Q: The target is a DUF6924 domain-containing protein from Streptomyces: MVELSGLSERSEFSPVIIRTDFTDEAAWQETTAELESSSPHDGDPAQSYDVVEAPELDGADTDAVLAAISADEELWEQLSVVFVADGTTMRAGHHALLAVTTMTREDFDDDEDYEAAVEFGREFRTVPSGVHSIHVNLELANMDFEEFSSSAHEDSEGVFRSFAER

The starting binder is a nanobody, numbered sequentially along its chain: QVQLVETGGGSVQAGDSLTLSCAASERVSDFGVLGWYRQVPGKEREPVAALIKIRGRTNYADSVEGRFTISRDNAKNTMYLRMSSLKPEDTAVYYCAASGGLYLRTPDGYWGQGTQVTVSS

Folding the sequences together gives this model.
Amino acid sequence: MVELSGLSERSEFSPVIIRTDFTDEAAWQETTAELESSSPHDGDPAQSYDVVEAPELDGADTDAVLAAISADEELWEQLSVVFVADGTTMRAGHHALLAVTTMTREDFDDDEDYEAAVEFGREFRTVPSGVHSIHVNLELANMDFEEFSSSAHEDSEGVFRSFAER
Amino acid sequence: QVQLVETGGGSVQAGDSLTLSCAASERVSDFGVLGWYRQVPGKEREPVAALIKIRGRTNYADSVEGRFTISRDNAKNTMYLRMSSLKPEDTAVYYCAASGGLYLRTPDGYWGQGTQVTVSS
Repeated sequence: MVELSGLSERSEFSPVIIRTDFTDEAAWQETTAELESSSPHDGDPAQSYDVVEAPELDGADTDAVLAAISADEELWEQLSVVFVADGTTMRAGHHALLAVTTMTREDFDDDEDYEAAVEFGREFRTVPSGVHSIHVNLELANMDFEEFSSSAHEDSEGVFRSFAER
Repeated sequence: QVQLVETGGGSVQAGDSLTLSCAASERVSDFGVLGWYRQVPGKEREPVAALIKIRGRTNYADSVEGRFTISRDNAKNTMYLRMSSLKPEDTAVYYCAASGGLYLRTPDGYWGQGTQVTVSS
């Protein structure tokens, strides 16, 4: 069983980042610097995001990440989306993370509603500066997962970009 | 057609508490999402709190977490926003919202008329 104890004191509204590649610490530091600089809570890293760096998740795919989170029922019920910093995150110049929905078919009363939500997949890439916006909009049921995944699908690099104001 | 009516707004001092009510013309248990938004003049309406039928979640914007509580009373067809430790920054028009679907910002969503909350320092 994977231990997620690093989250015991998290803000329930902080994005959760799952690190699955440990081969490039410099790339990881660049990624976290971008996450911190784009946080709406400027200058407070403890409220920017929560990170899981469990050795058991080294090289884990999406299914393994979701399985680990779902074993913690309280955490699972809090999250609409999780973010994975994997090998692709480390190698890409934009350091895009993988945003993964935690919602399943059983969460929906109607199969058509589920199919619409995942029309562009259950995951999409996002630049680090998009992480807080995605998290907040999904957690508050303001926007649907498909609105972000379709935007990523339309991007020339397949990446959701921040809704940064000019 | 669903109607939502907010009550409970007013003027208070920083540190005070206030509870907003939103009476619905339909059963609040039938909605997939119930929520509160607020709007400061010159800014876009922003989400504050949501009560989500999927997995029975209640979630809050970071700026109000720990101070505000969304709830509902199915027998009274009413949802509430209990606001404590109010700050001048909480001054806004507050709107209740409901949707039968998966999210509140949709053409099919229902909105109340809004109620003013003013917090003096």

A: Every structure and binding outcome here is a computed prediction, not a measurement.

Q: The first step changes the binder's isoleucine 52 to leucine and leucine 102 to lysine. What happens?

A: Predicted affinity falls. In CDR2, Ile52 rests against the target's Ala141, whereas leucine only grazes target Glu139. In CDR3, lysine keeps Leu102's contact with target Phe108 but loses target Asp113, despite their opposite charges. Neither swap can be blamed alone, and the starting design remains the current lead.

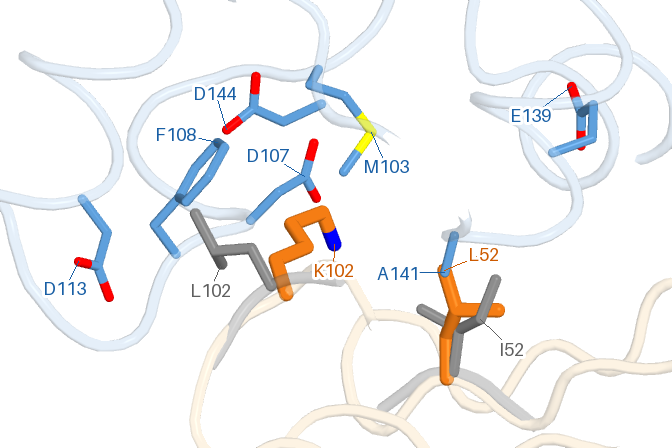
Isoleucine 52 to leucine and leucine 102 to lysine near target Ala141 and Phe108, with old side chains gray, new ones orange and target residues blue. The close-ups each come from a single predicted structure, whose polar contacts are dashed; the description keeps to bonds found in a majority of the models.

Q: What about alanine 50 to aspartate?

A: The modelled interface deteriorates sharply, and no reliable binding pose emerges. The binder's Ala50, in CDR2, lies against target Leu140, so a larger, charged group is probably hard to bury there. Alanine stays.

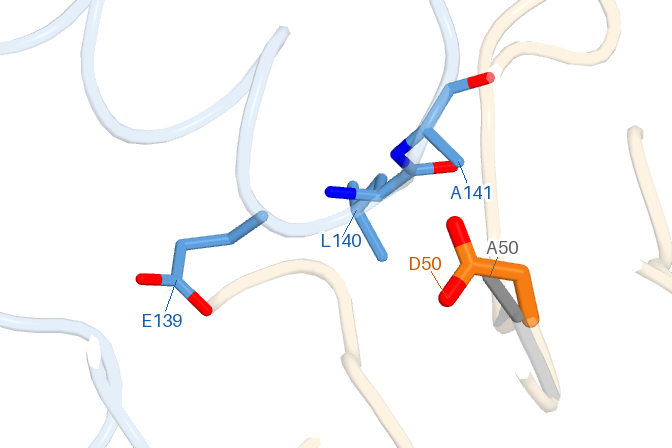
Alanine 50 to aspartate, overlaid on the earlier design's pose beside target Leu140.

Q: And arginine 57 to proline?

A: That is predicted to destabilize the complex, so it is dropped. Arg57 in CDR2 hydrogen-bonds to the target's Ser80 and the backbone of its Glu77 and Leu79. Proline merely brushes Glu77, likely because it lacks both the reach and the hydrogen-bond donors.

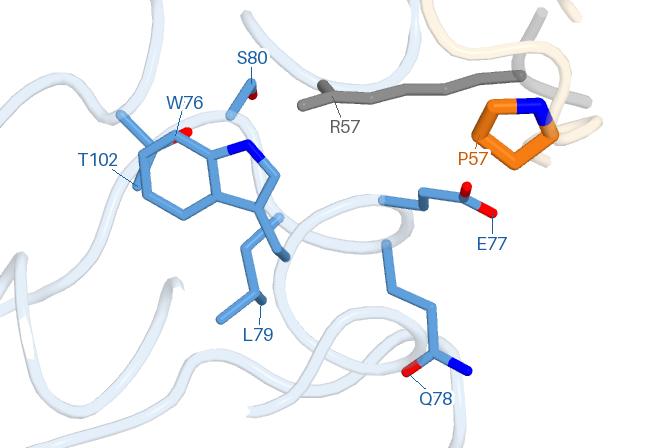
Arginine 57 to proline, with target Glu77, Leu79 and Ser80.

Q: How do asparagine 59 to serine and arginine 105 to asparagine fare together?

A: The modelled interface improves, making this the current lead. Ser59 in CDR2 keeps the hydrogen bond to target Glu139's backbone, gives up asparagine's other contacts with that residue and settles against target Leu140. In CDR3, Asn105 holds target Asn142 as arginine does, through packing and a bond between backbones. Serine may fit more comfortably, but the credit belongs to the pair.

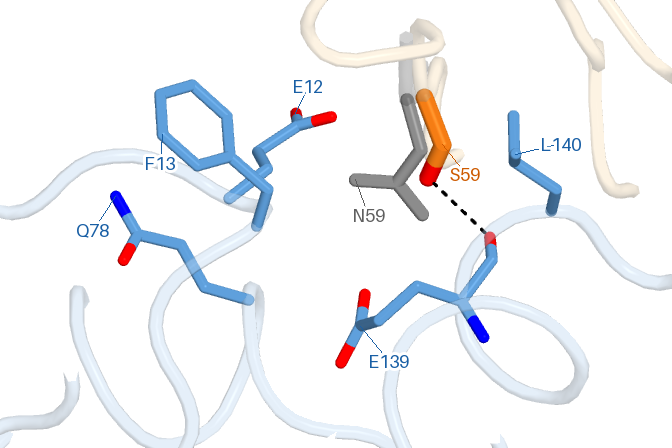
Asparagine 59 to serine, with target Glu139 and Leu140.

Q: What comes of isoleucine 52 to alanine with tyrosine 103 to leucine?

A: Predicted affinity falls, and neither is kept. Ala52 no longer reaches target Ala141. In CDR3, Tyr103 spreads over the target's Asn142, Met143, Asp144 and Glu147, while leucine covers only Asn142 and Met143. Reduced packing at either site could be responsible.

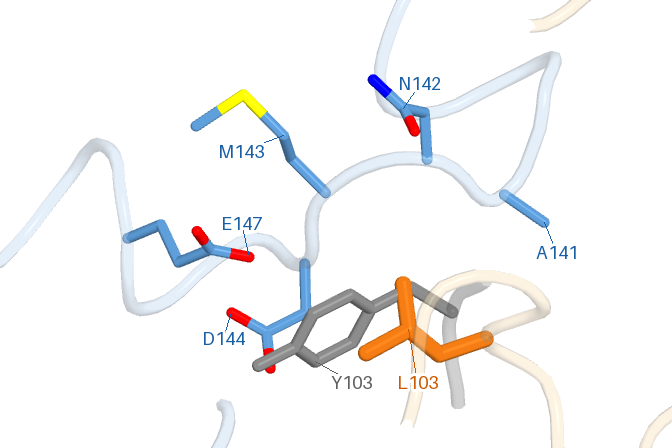
Tyrosine 103 to leucine, with target Asn142, Met143, Asp144 and Glu147.

Q: What does serine 59 to valine do?

A: The modelled interface deteriorates. Valine touches the target's Glu139 and Leu140 but has no hydroxyl to bond with the backbone, and binder Ala50 loses its contact with Leu140. A small polar group seems to suit this spot better, and Ser59 is retained.

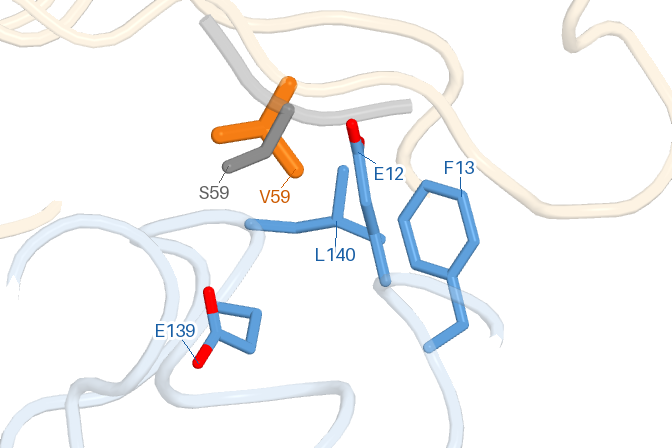
Serine 59 to valine beside target Glu139 and Leu140.

Q: How about arginine 55 to asparagine plus arginine 57 to serine?

A: Predicted affinity falls steeply, and the binder cannot be placed reliably. In the current lead, these CDR2 arginines form salt bridges, Arg55 with target Asp107 and Arg57 with target Glu139, and both bond to the target's backbone. Short, neutral replacements probably cannot sustain that network. Both arginines stay.

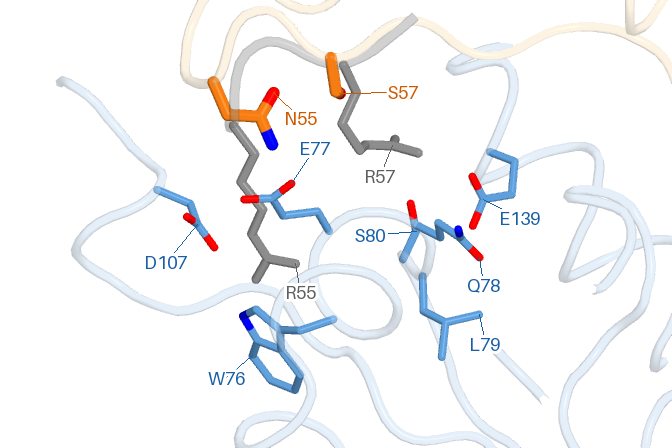
Arginine 55 to asparagine and arginine 57 to serine, with target Trp76, Asp107 and Glu139.

Q: And asparagine 105 to tyrosine?

A: This swap is predicted to destabilize the complex and is discarded. Tyrosine keeps both the backbone bond and the packing with target Asn142, so the contacts do not explain the loss.

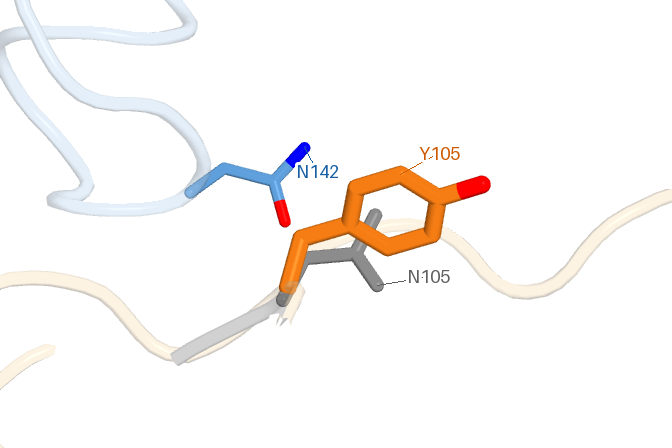
Asparagine 105 to tyrosine beside target Asn142.

Q: What happens with isoleucine 54 to valine?

A: Predicted affinity holds about level. This CDR2 residue keeps touching target Asp107 but loses target Phe108, suggesting that contact is dispensable. The current lead keeps isoleucine.

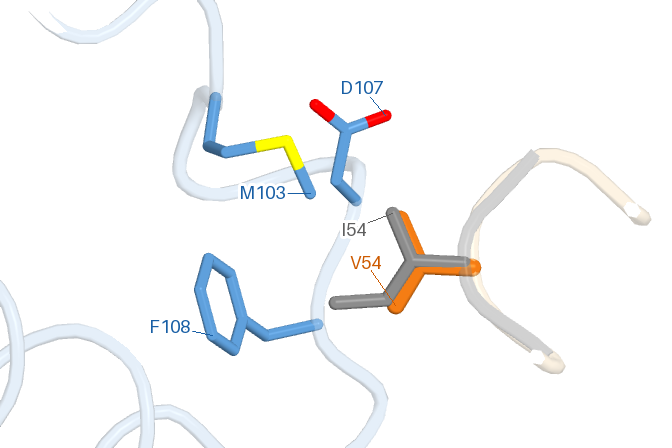
Isoleucine 54 to valine, with target Asp107 and Phe108.

Q: What about isoleucine 52 to leucine with threonine 58 to valine?

A: The modelled interface is about as good as before, and neither swap is adopted. Leu52 preserves the contact with target Ala141 this time, while Val58 in CDR2 loses only a marginal touch on target Glu12. This hints that Lys102 is the costlier swap in the first step, though the backgrounds differ.

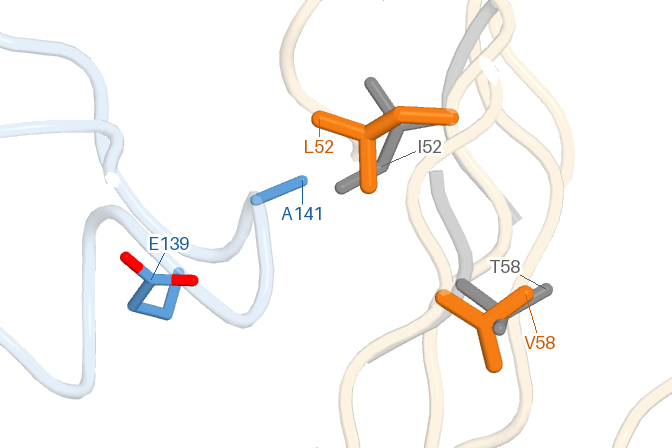
Isoleucine 52 to leucine and threonine 58 to valine, with target Glu139 and Ala141.

Q: And lysine 53 to leucine?

A: Predicted stability is essentially unchanged. Leucine gives up this CDR2 lysine's salt bridge with target Asp109, which apparently adds little, perhaps because water competes for both charges. Lys53 remains.

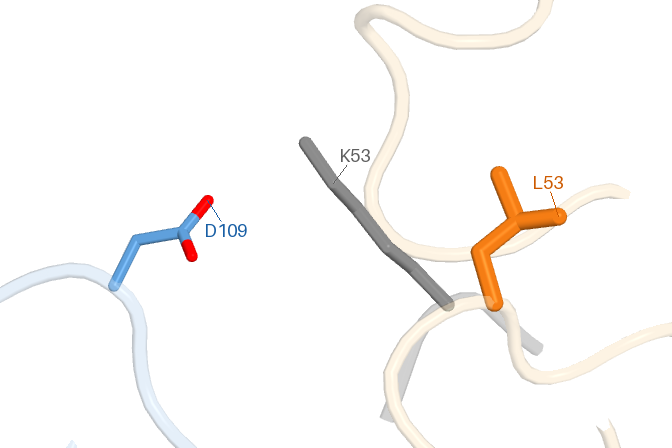
Lysine 53 to leucine beside target Asp109.

Q: How does leucine 102 to asparagine fare?

A: Predicted affinity rises, and this becomes the current lead. Asn102 still rests against target Phe108 and adds a hydrogen bond to target Asp113, while binder Arg55 gains contact with target Met103. An amide of roughly leucine's size plausibly serves both the aromatic and the acidic neighbor.

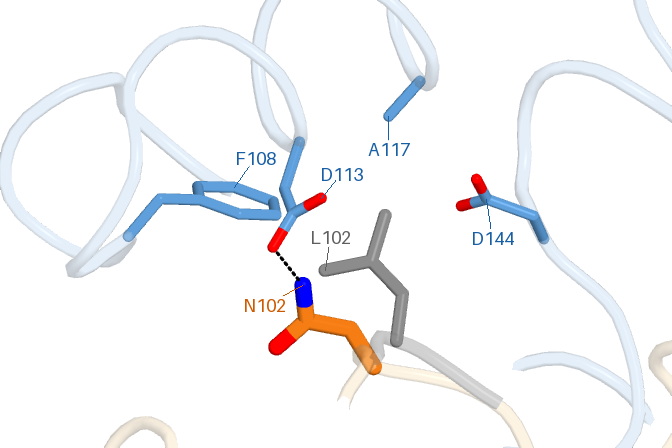
Leucine 102 to asparagine, with target Phe108 and Asp113.

Q: How do lysine 53 to arginine and isoleucine 54 to tyrosine fare as a pair?

A: Predicted affinity hardly moves, so the current lead stands. Arg53 preserves the salt bridge to target Asp109, and Tyr54 touches target Asp107 but not Phe108. Binder Asn102 switches its hydrogen bond from the target's Asp113 to its Asp144, possibly an even trade.

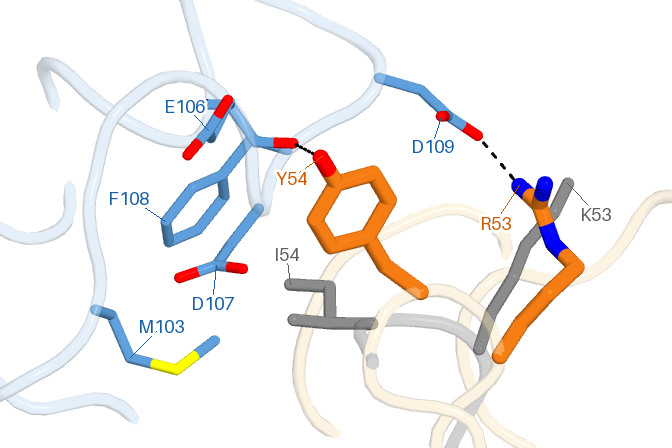
Lysine 53 to arginine and isoleucine 54 to tyrosine, with target Asp107, Phe108 and Asp109.

Q: What does arginine 55 to tyrosine do?

A: The modelled interface deteriorates. Arg55 bonds to the backbone of the target's Trp76, Leu79 and Thr102 and pairs with its Asp107. Tyrosine only leans on target Ser80 and Met103, which apparently cannot replace the charge and hydrogen bonds. Arginine is kept.

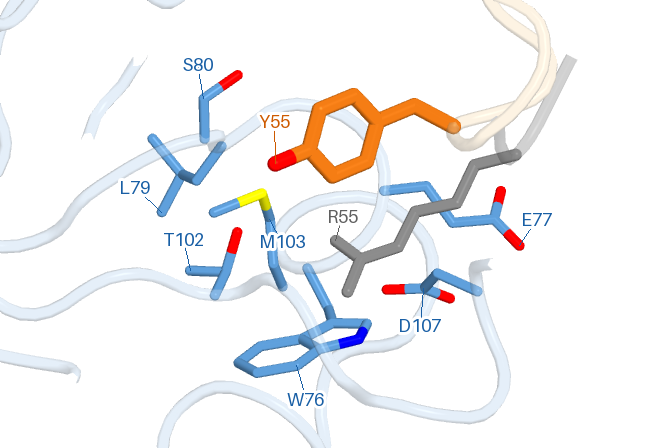
Arginine 55 to tyrosine, with target Trp76, Thr102, Met103 and Asp107.

Q: And glycine 109 to alanine?

A: Predicted affinity stays about the same. Neither residue at this CDR3 position makes lasting contact with the target, and glycine stays.

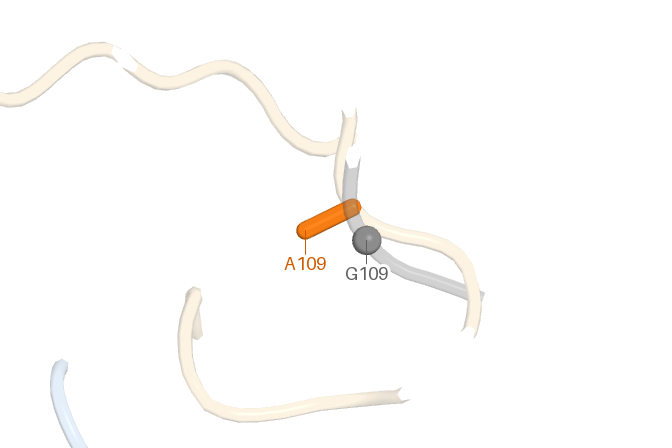
Glycine 109 to alanine, with no target residue near enough to draw.

Q: Which design is best overall?

A: The one carrying Ser59, Asn102 and Asn105, whose confidently modelled interface is far better than the start's: QVQLVETGGGSVQAGDSLTLSCAASERVSDFGVLGWYRQVPGKEREPVAALIKIRGRTSYADSVEGRFTISRDNAKNTMYLRMSSLKPEDTAVYYCAASGGNYLNTPDGYWGQGTQVTVSS

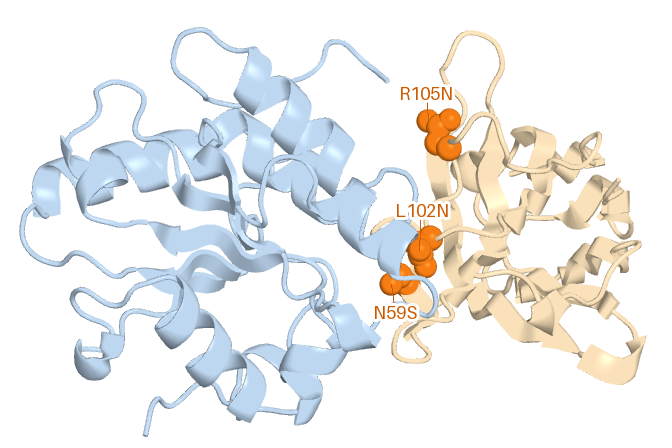
The whole final complex, target pale blue and binder pale orange, with changed side chains as orange spheres.

Q: What does this target want from a binder?

A: The predictions favor long, positive hydrogen-bond donors at binder positions 55 and 57, reaching the target's backbone and its Asp107 and Glu139. Around target residues 139 to 144, they favor the binder's small, uncharged Ala50, a small polar residue at 59 and asparagine over tyrosine at 105. Bulk at 52 or 103 probably helps, alongside contacts from binder Tyr37, Pro47 and the CDR3 backbone. At binder position 102, asparagine combines packing with hydrogen bonding, while 53, 54, 58 and 109 tolerate the swaps tried.

They disfavor aspartate at 50, valine at 59 and replacing Arg55 or Arg57. Nearby acidic target residues are not enough to make a positive charge useful: it seems to pay where the side chain also fits a network of hydrogen bonds.